# Tuning a minibinder against 6-carboxy-5,6,7,8-tetrahydropterin synthase

The target, bacterial 6-carboxy-5,6,7,8-tetrahydropterin synthase: MFEICVESHFCAAHRLNNYLGACENLHGHNFKVEVVVRCKKLNQIYIGIDFKELKKYLKEILSTLDHRYLNEIDYFSKTNPTSEMIAKYIFETLKPRIKDCMLYSVSVYETPTSKVTYTED

The starting minibinder, 80 residues long: SFFSEEEDDRRARAEGGGYPEEEIDPLIETLVSMAERARENGDERDKRNLRRFIRLLMEQLGGNERARRRIERIVERYLQ

Modelled complex:
């Protein structure tokens, strides 16, 4: 089993609702995103998945979030654009593009020391 | 000797009061990008979203004079 990791980043603003339904303060972050793919088999040139190709898929997804007020995006407008929901969104959107390997996890770092990791099993 | 790392305190304190510069810069970068999109596209939705975002920024950062002035300069440049 091989584990392949790529990372990228995006900048965004968001505002979260608390348990009482009140909107909390507006926050901006430079989010780091790590994607882990697991491959059992290698291709003809002994690669599980091309780093450039995987990073391209990730960057395409992140471009829809980058430099935006996330609360205005339909996926988040009915929920909360928490780091948990961001990680889940990226995972769900990326998963169909991963054909010959398994998308294992998406991690979203809201700060350099605080992350959320989403997995499905 | 006793040693501890408390780097996460910075984030909690920012939520309870003033905004550290590392959070203000992403907000300003987002504002600039939203303003550029509204100017380039002319889309009424992008203009409406931009005006709403400016209002939110001024509500949250209006008490921080440096941040307020940065926002005001961007608004003047892109929304005259």
């Amino acid at each position: 089993m091989f584990e392949i990791c790529v990372e990228s980043h995006f900048c965004a603003a968001h505002r979260l609702n608390n348990y009482l339904g009140a909107c909390e303060n507006l926050h901006g972050h430079n989010f780091k995103v790590e994607v882990v793919v697991r491959c059992k088999k290698l291709n003809q040139i002994y690669i599980g998945i091309d780093f450039k190709e995987l990073k391209k898929y990730l960057k395409e997804i992140l471009s829809t979030l980058d430099h935006r007020y996330l609360n205005e995006i339909d996926y988040f407008s009915k929920t909360n654009p928490t780091s948990e929901m961001i990680a889940k969104y990226i995972f769900e959107t990326l998963k169909p593009r991963i054909k010959d390997c398994m998308l294992y996890s998406v991690s979203v770092y809201e700060t350099p020391t605080s992350k959320v990791t989403y997995t499905e099993d | 000797s006793f040693f501890s790392e408390e780097e996460d305190d910075r984030r909690a304190r920012a939520e309870g009061g003033g905004y550290p510069e590392e959070e203000i810069d992403p907000l300003i970068e987002t504002l600039v990008s939203m303003a550029e999109r509204a100017r380039e596209n002319g889309d009424e939705r992008d203009k409406r979203n931009l005006r709403r975002f400016i209002r939110l920024l001024m509500e949250q950062l209006g008490g921080n004079e440096r941040a307020r002035r940065r926002i005001e300069r961007i608004v003047e440049r892109y929304l005259q």

The site combines target strands, carrying A13, R15 and H27 to H29, with loops carrying N25, L26 and H67 to Y69. The binder's second helix lies across target G28 and H67, while its third covers target L26 and Y69. All structures and binding effects here, however plausible, are computed predictions rather than measurements.

Each variant is compared with the reference, the best design so far.

## 1. Q60D

What happens when binder Q60, in helix 3, becomes aspartate?

Result: The modelled interface improves, and Q60D joins the reference. The glutamine rests against target N25 and L26. Aspartate keeps the N25 contact and hydrogen-bonds to the L26 backbone, so the shorter side chain probably anchors this loop more precisely.

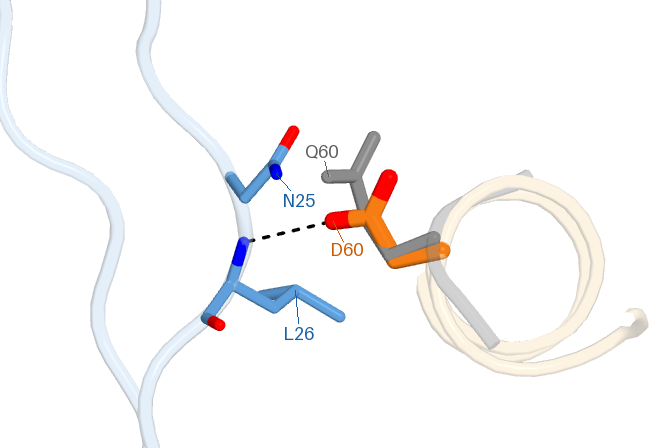
Q60D beside target N25 and L26, with the old side chain gray, the new one orange and target residues blue. The close-ups each come from a single predicted structure, whose polar contacts are dashed; the text follows the consensus of the predictions, so the two can differ.

## 2. M34A+F53H

How does the binder fare with alanine at 34 in helix 2 and histidine at 53 in helix 3?

Result: It scores far below the reference, and no reliable pose emerges. Binder M34 and F53 both touch target Y69, and F53 also reaches A13 and L26. Smaller or more polar replacements probably strip away hydrophobic packing, though their effects cannot be separated here.

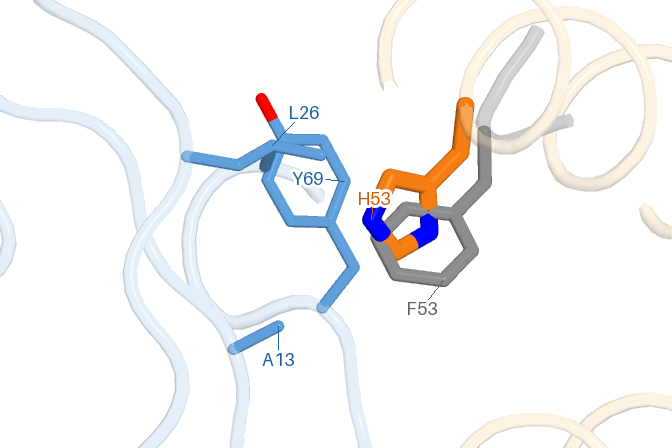
F53H laid onto the earlier pose, with target A13, L26 and Y69.

## 3. P26L

What does leucine do in place of binder P26, in helix 2?

Result: The modelled interface deteriorates. Proline sits against target G28 and H29, whereas leucine finds no lasting contact and the binder shifts. The compact ring seems to fit better in these surroundings.

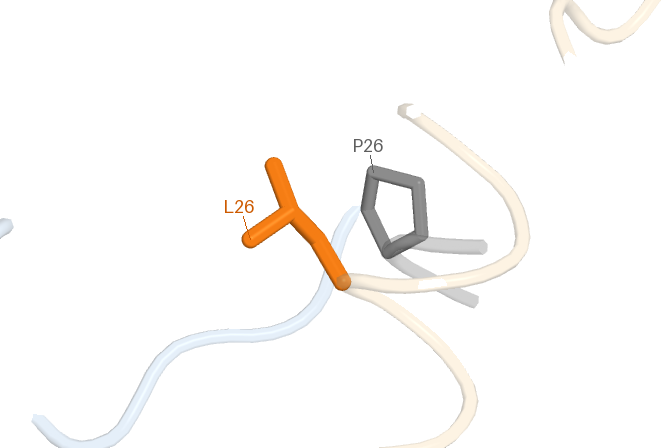
P26L, with the old binder laid onto the new pose.

## 4. F3Y+L27I

What comes of tyrosine at 3 in helix 1 and isoleucine at 27 in helix 2?

Result: The pair scores below the reference. Position 3 stays clear of the target. Position 27 keeps target H27 and G28 but trades A13 for L26, and binder R45 loses a salt bridge to target D74. Isoleucine's branching near the backbone may disturb the fit, although neither mutation is tested alone.

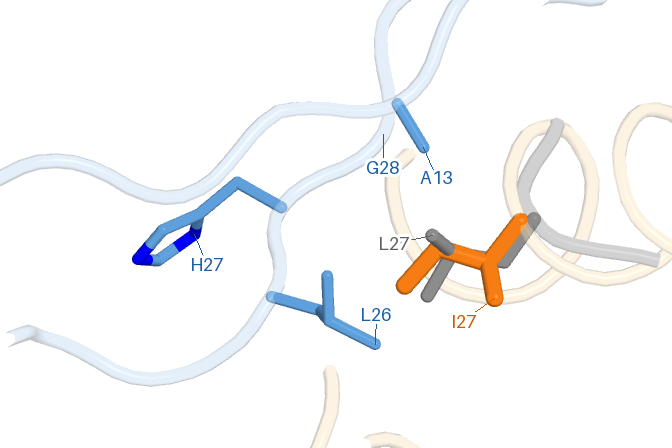
L27I among target A13, L26, H27 and G28.

## 5. E15R

Does reversing the charge at binder E15, in helix 1, matter?

Result: The variant scores level with the reference and is not kept. Neither side chain steadily touches the target, which may explain the indifference, even though binder R13 now meets target H27.

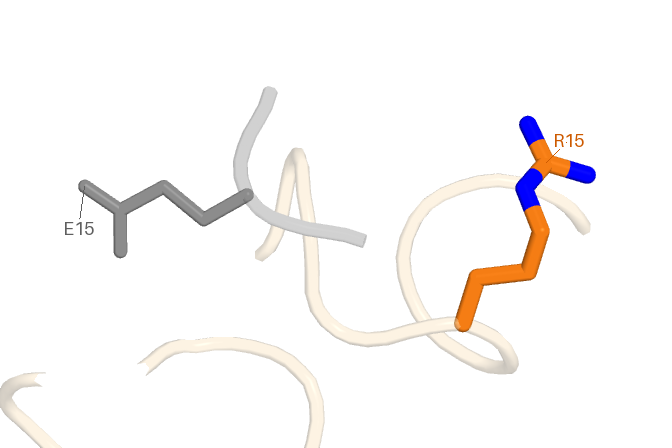
E15R, with the old binder laid onto the new pose.

## 6. E23R

What about the same reversal at binder E23, in helix 2?

Result: This one scores below the reference. Arginine still hydrogen-bonds to target H27, but leans on that residue instead of H29, and binder E29 loses its hydrogen bond to target H67. The shorter, acidic glutamate may suit these histidines better.

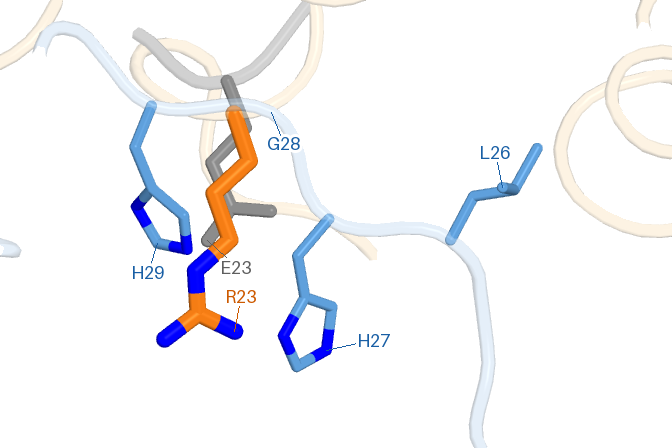
E23R near target L26, H27, G28 and H29.

## 7. Y19L

What changes when Y19, in a binder loop, becomes leucine?

Result: The modelled interface holds steady, and the reference keeps tyrosine. Y19 touches target L26 and hydrogen-bonds to its backbone, while leucine only grazes it. That bond appears dispensable.

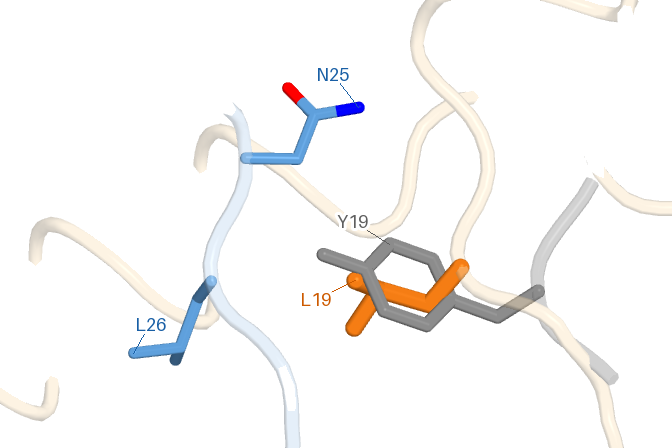
Y19L beside target N25 and L26.

## 8. M34N

How does asparagine compare with methionine at binder position 34?

Result: The modelled interface deteriorates sharply. Methionine lies against target Y69, but with asparagine the binder cannot be placed with confidence. This lone mutation suggests that the tyrosine ring needs a long, nonpolar partner.

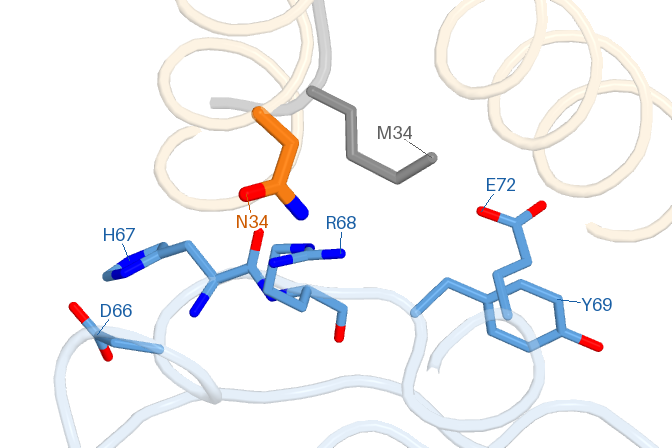
M34N laid onto the earlier pose, with target D66 to Y69 and E72.

## 9. E5M+E59R

What follows from methionine at 5 in helix 1 and arginine at 59 in helix 3?

Result: The variant scores above the reference and replaces it. Position 5 has no stable target contact before or after. E59 has none either, but R59 hydrogen-bonds to the backbone of target E24, despite approaching the positive target R15. The added reach may help, though E5M could also contribute.

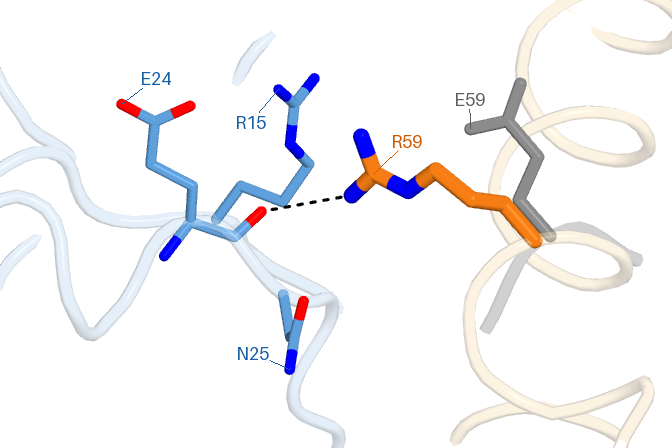
E59R near target R15, E24 and N25.

## 10. P26L+L57A

What if P26L comes with alanine at 57, in helix 3?

Result: The combination scores far below the reference. The binder takes a different pose, in which its new leucine only brushes target G28 and H29. A57 scarcely reaches target L26, which L57 had pressed against. Either loss of packing could be responsible.

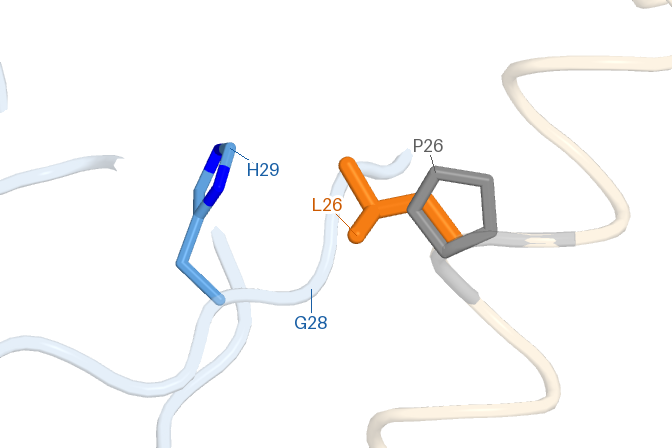
P26L near target G28 and H29, with the old binder laid onto the new pose.

## 11. P26L

How does P26L alone behave now that the reference includes E5M+E59R?

Result: The modelled interface deteriorates badly. Proline's contacts with target G28 and H29 vanish, leucine forms no steady ones, and the binder sits differently. L57A is therefore not needed for a large drop.

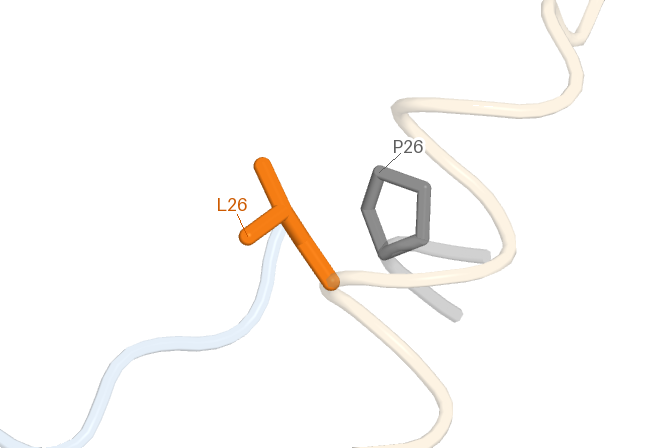
P26L, with the old binder overlaid on the new pose.

## 12. P26L+T30I

What if P26L comes with isoleucine at 30, one turn along helix 2?

Result: The modelled interface improves, and both mutations enter the reference. Binder L26 holds target G28 and H29, as proline does, and adds C11 and N30. Binder I30 retains threonine's contacts with target A13, H67 and R68 and adds C11 and A12. Binder R45 also regains its salt bridge to target D74.

Both new side chains meet target C11, suggesting a continuous hydrophobic patch in which isoleucine helps seat the leucine. T30I is never tested alone, so whether the leucine adds a benefit of its own is unknown.

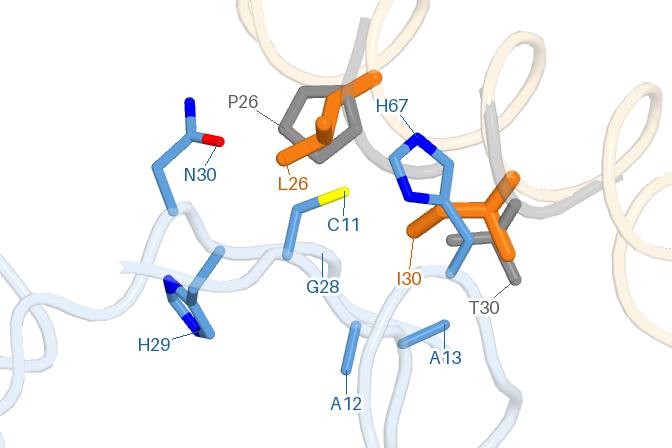
P26L+T30I with target C11 to A13, G28 to N30, and H67.

## 13. Y19W+L56N

What is the effect of tryptophan at loop position 19 and asparagine at 56 in helix 3?

Result: The variant scores far below the reference, and its pose shifts. W19 keeps the backbone hydrogen bond to target L26 but loses the packing. N56 hydrogen-bonds to target R15 and Y69, where leucine had nestled against them. Since position 19 tolerated leucine, lost nonpolar contact at 56 is the likelier cause, though tryptophan's bulk may matter too.

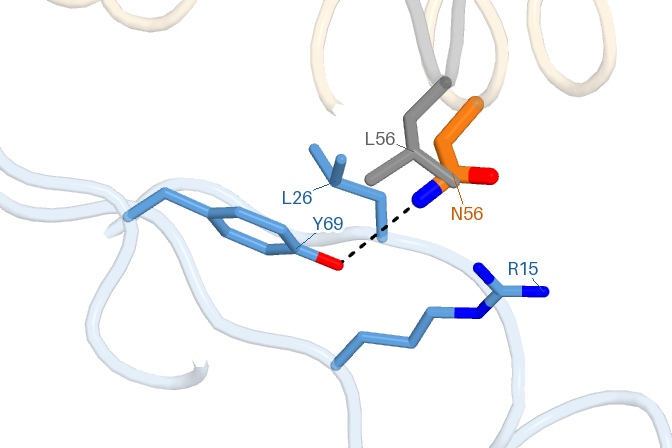
L56N among target R15, L26 and Y69.

## 14. V32E+L57A

How does L57A fare alongside glutamate at 32, in helix 2?

Result: The modelled interface is essentially unchanged, so the reference stands. Position 32 makes no lasting target contact, and A57 again gives up most of its contact with target L26. That packing looks expendable here.

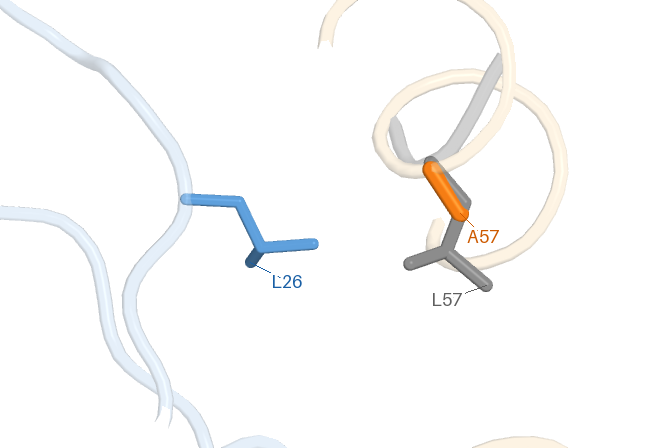
L57A beside target L26.

## 15. M34D+D60N

What happens when binder position 34 gains a negative charge and position 60 loses one?

Result: The pair scores below the reference. D34 gives up the contact with target Y69 and sits near E72, another acid. N60 loses the backbone hydrogen bond to target L26 and only skims that loop. Repulsion, lost packing and the missing bond could each contribute.

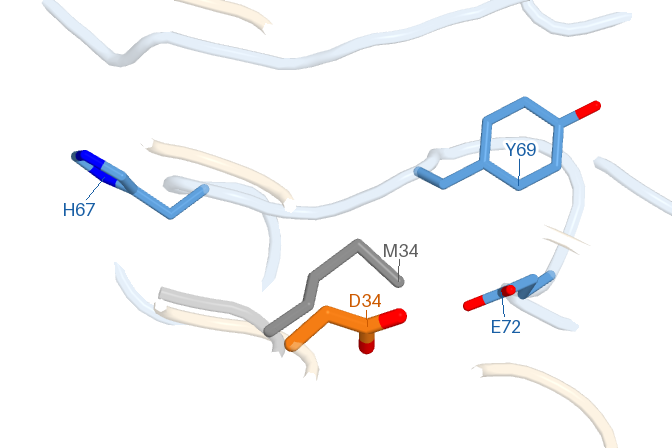
M34D near target H67, Y69 and E72.

## 16. G16A+D46E

Do alanine at loop position 16 and glutamate at 46 in helix 3 make a difference?

Result: The variant scores about even with the reference and is set aside. Position 16 remains off the interface, and the longer acid at 46 just brushes target R68, apparently too lightly to matter.

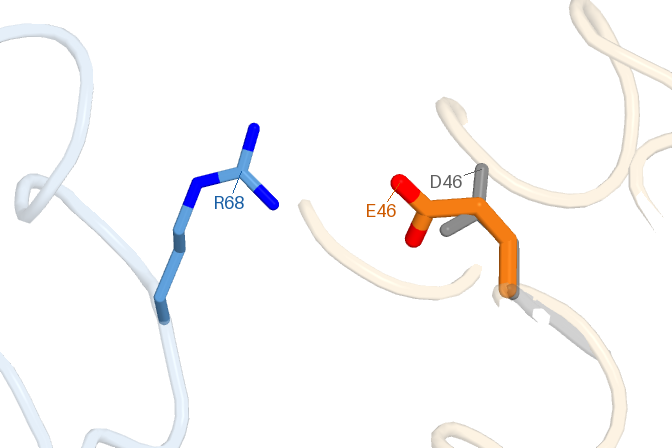
D46E beside target R68.

## 17. S1N+N41S

What about asparagine at the binder's N-terminus and serine at 41, in helix 2?

Result: The modelled interface neither improves nor deteriorates, and the reference stays. Neither position engages the target before or after. Binder R52 leaves target R15 for a salt bridge with E72, without evident benefit.

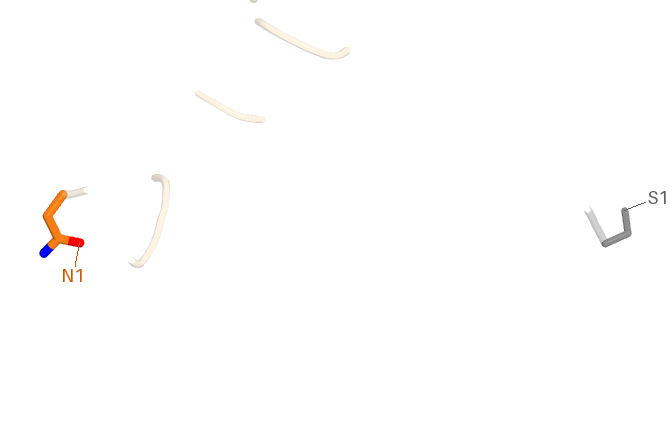
S1N, with the old binder laid onto the new pose.

## What this target wants from a binder

The best design is variant 12, which carries E5M+P26L+T30I+E59R+Q60D. It scores far above the start, and its interface is predicted with confidence.

Its sequence: SFFSMEEDDRRARAEGGGYPEEEIDLLIEILVSMAERARENGDERDKRNLRRFIRLLMRDLGGNERARRRIERIVERYLQ

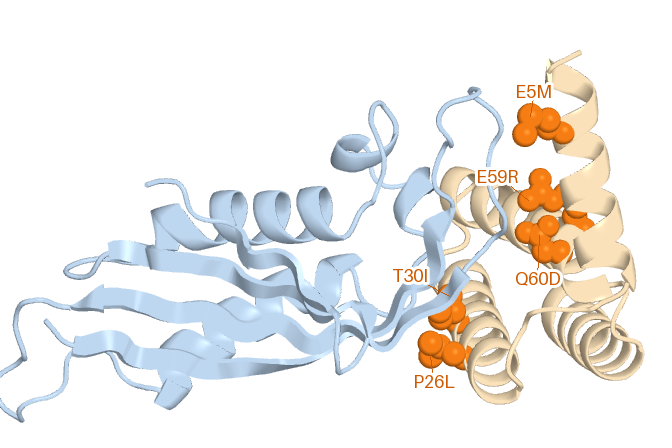
The final complex, with the target pale blue, the binder pale orange and side chains that differ from the start as orange spheres.

The predictions favor a hydrophobic center. Binder M34 against target Y69 has the clearest support. F53 and L56 share that tyrosine and L27 covers target L26 and G28, though the evidence for these comes from paired mutations. Against the target strands around C11, leucine at binder position 26 is favored together with isoleucine at 30. With threonine at 30, proline does better.

At the edges, the predictions favor acidic hydrogen-bond partners: binder D60 for the backbone of target L26, and binder E23 for target H27. Arginine at 59 is favored in company with methionine at 5. Binder Y19 and L57 appear to tolerate smaller nonpolar residues.

The changes to avoid, on these predictions, are small or polar residues at 34, arginine at 23, P26L without T30I, and probably polar residues at 53 or 56, even where they offer new hydrogen bonds.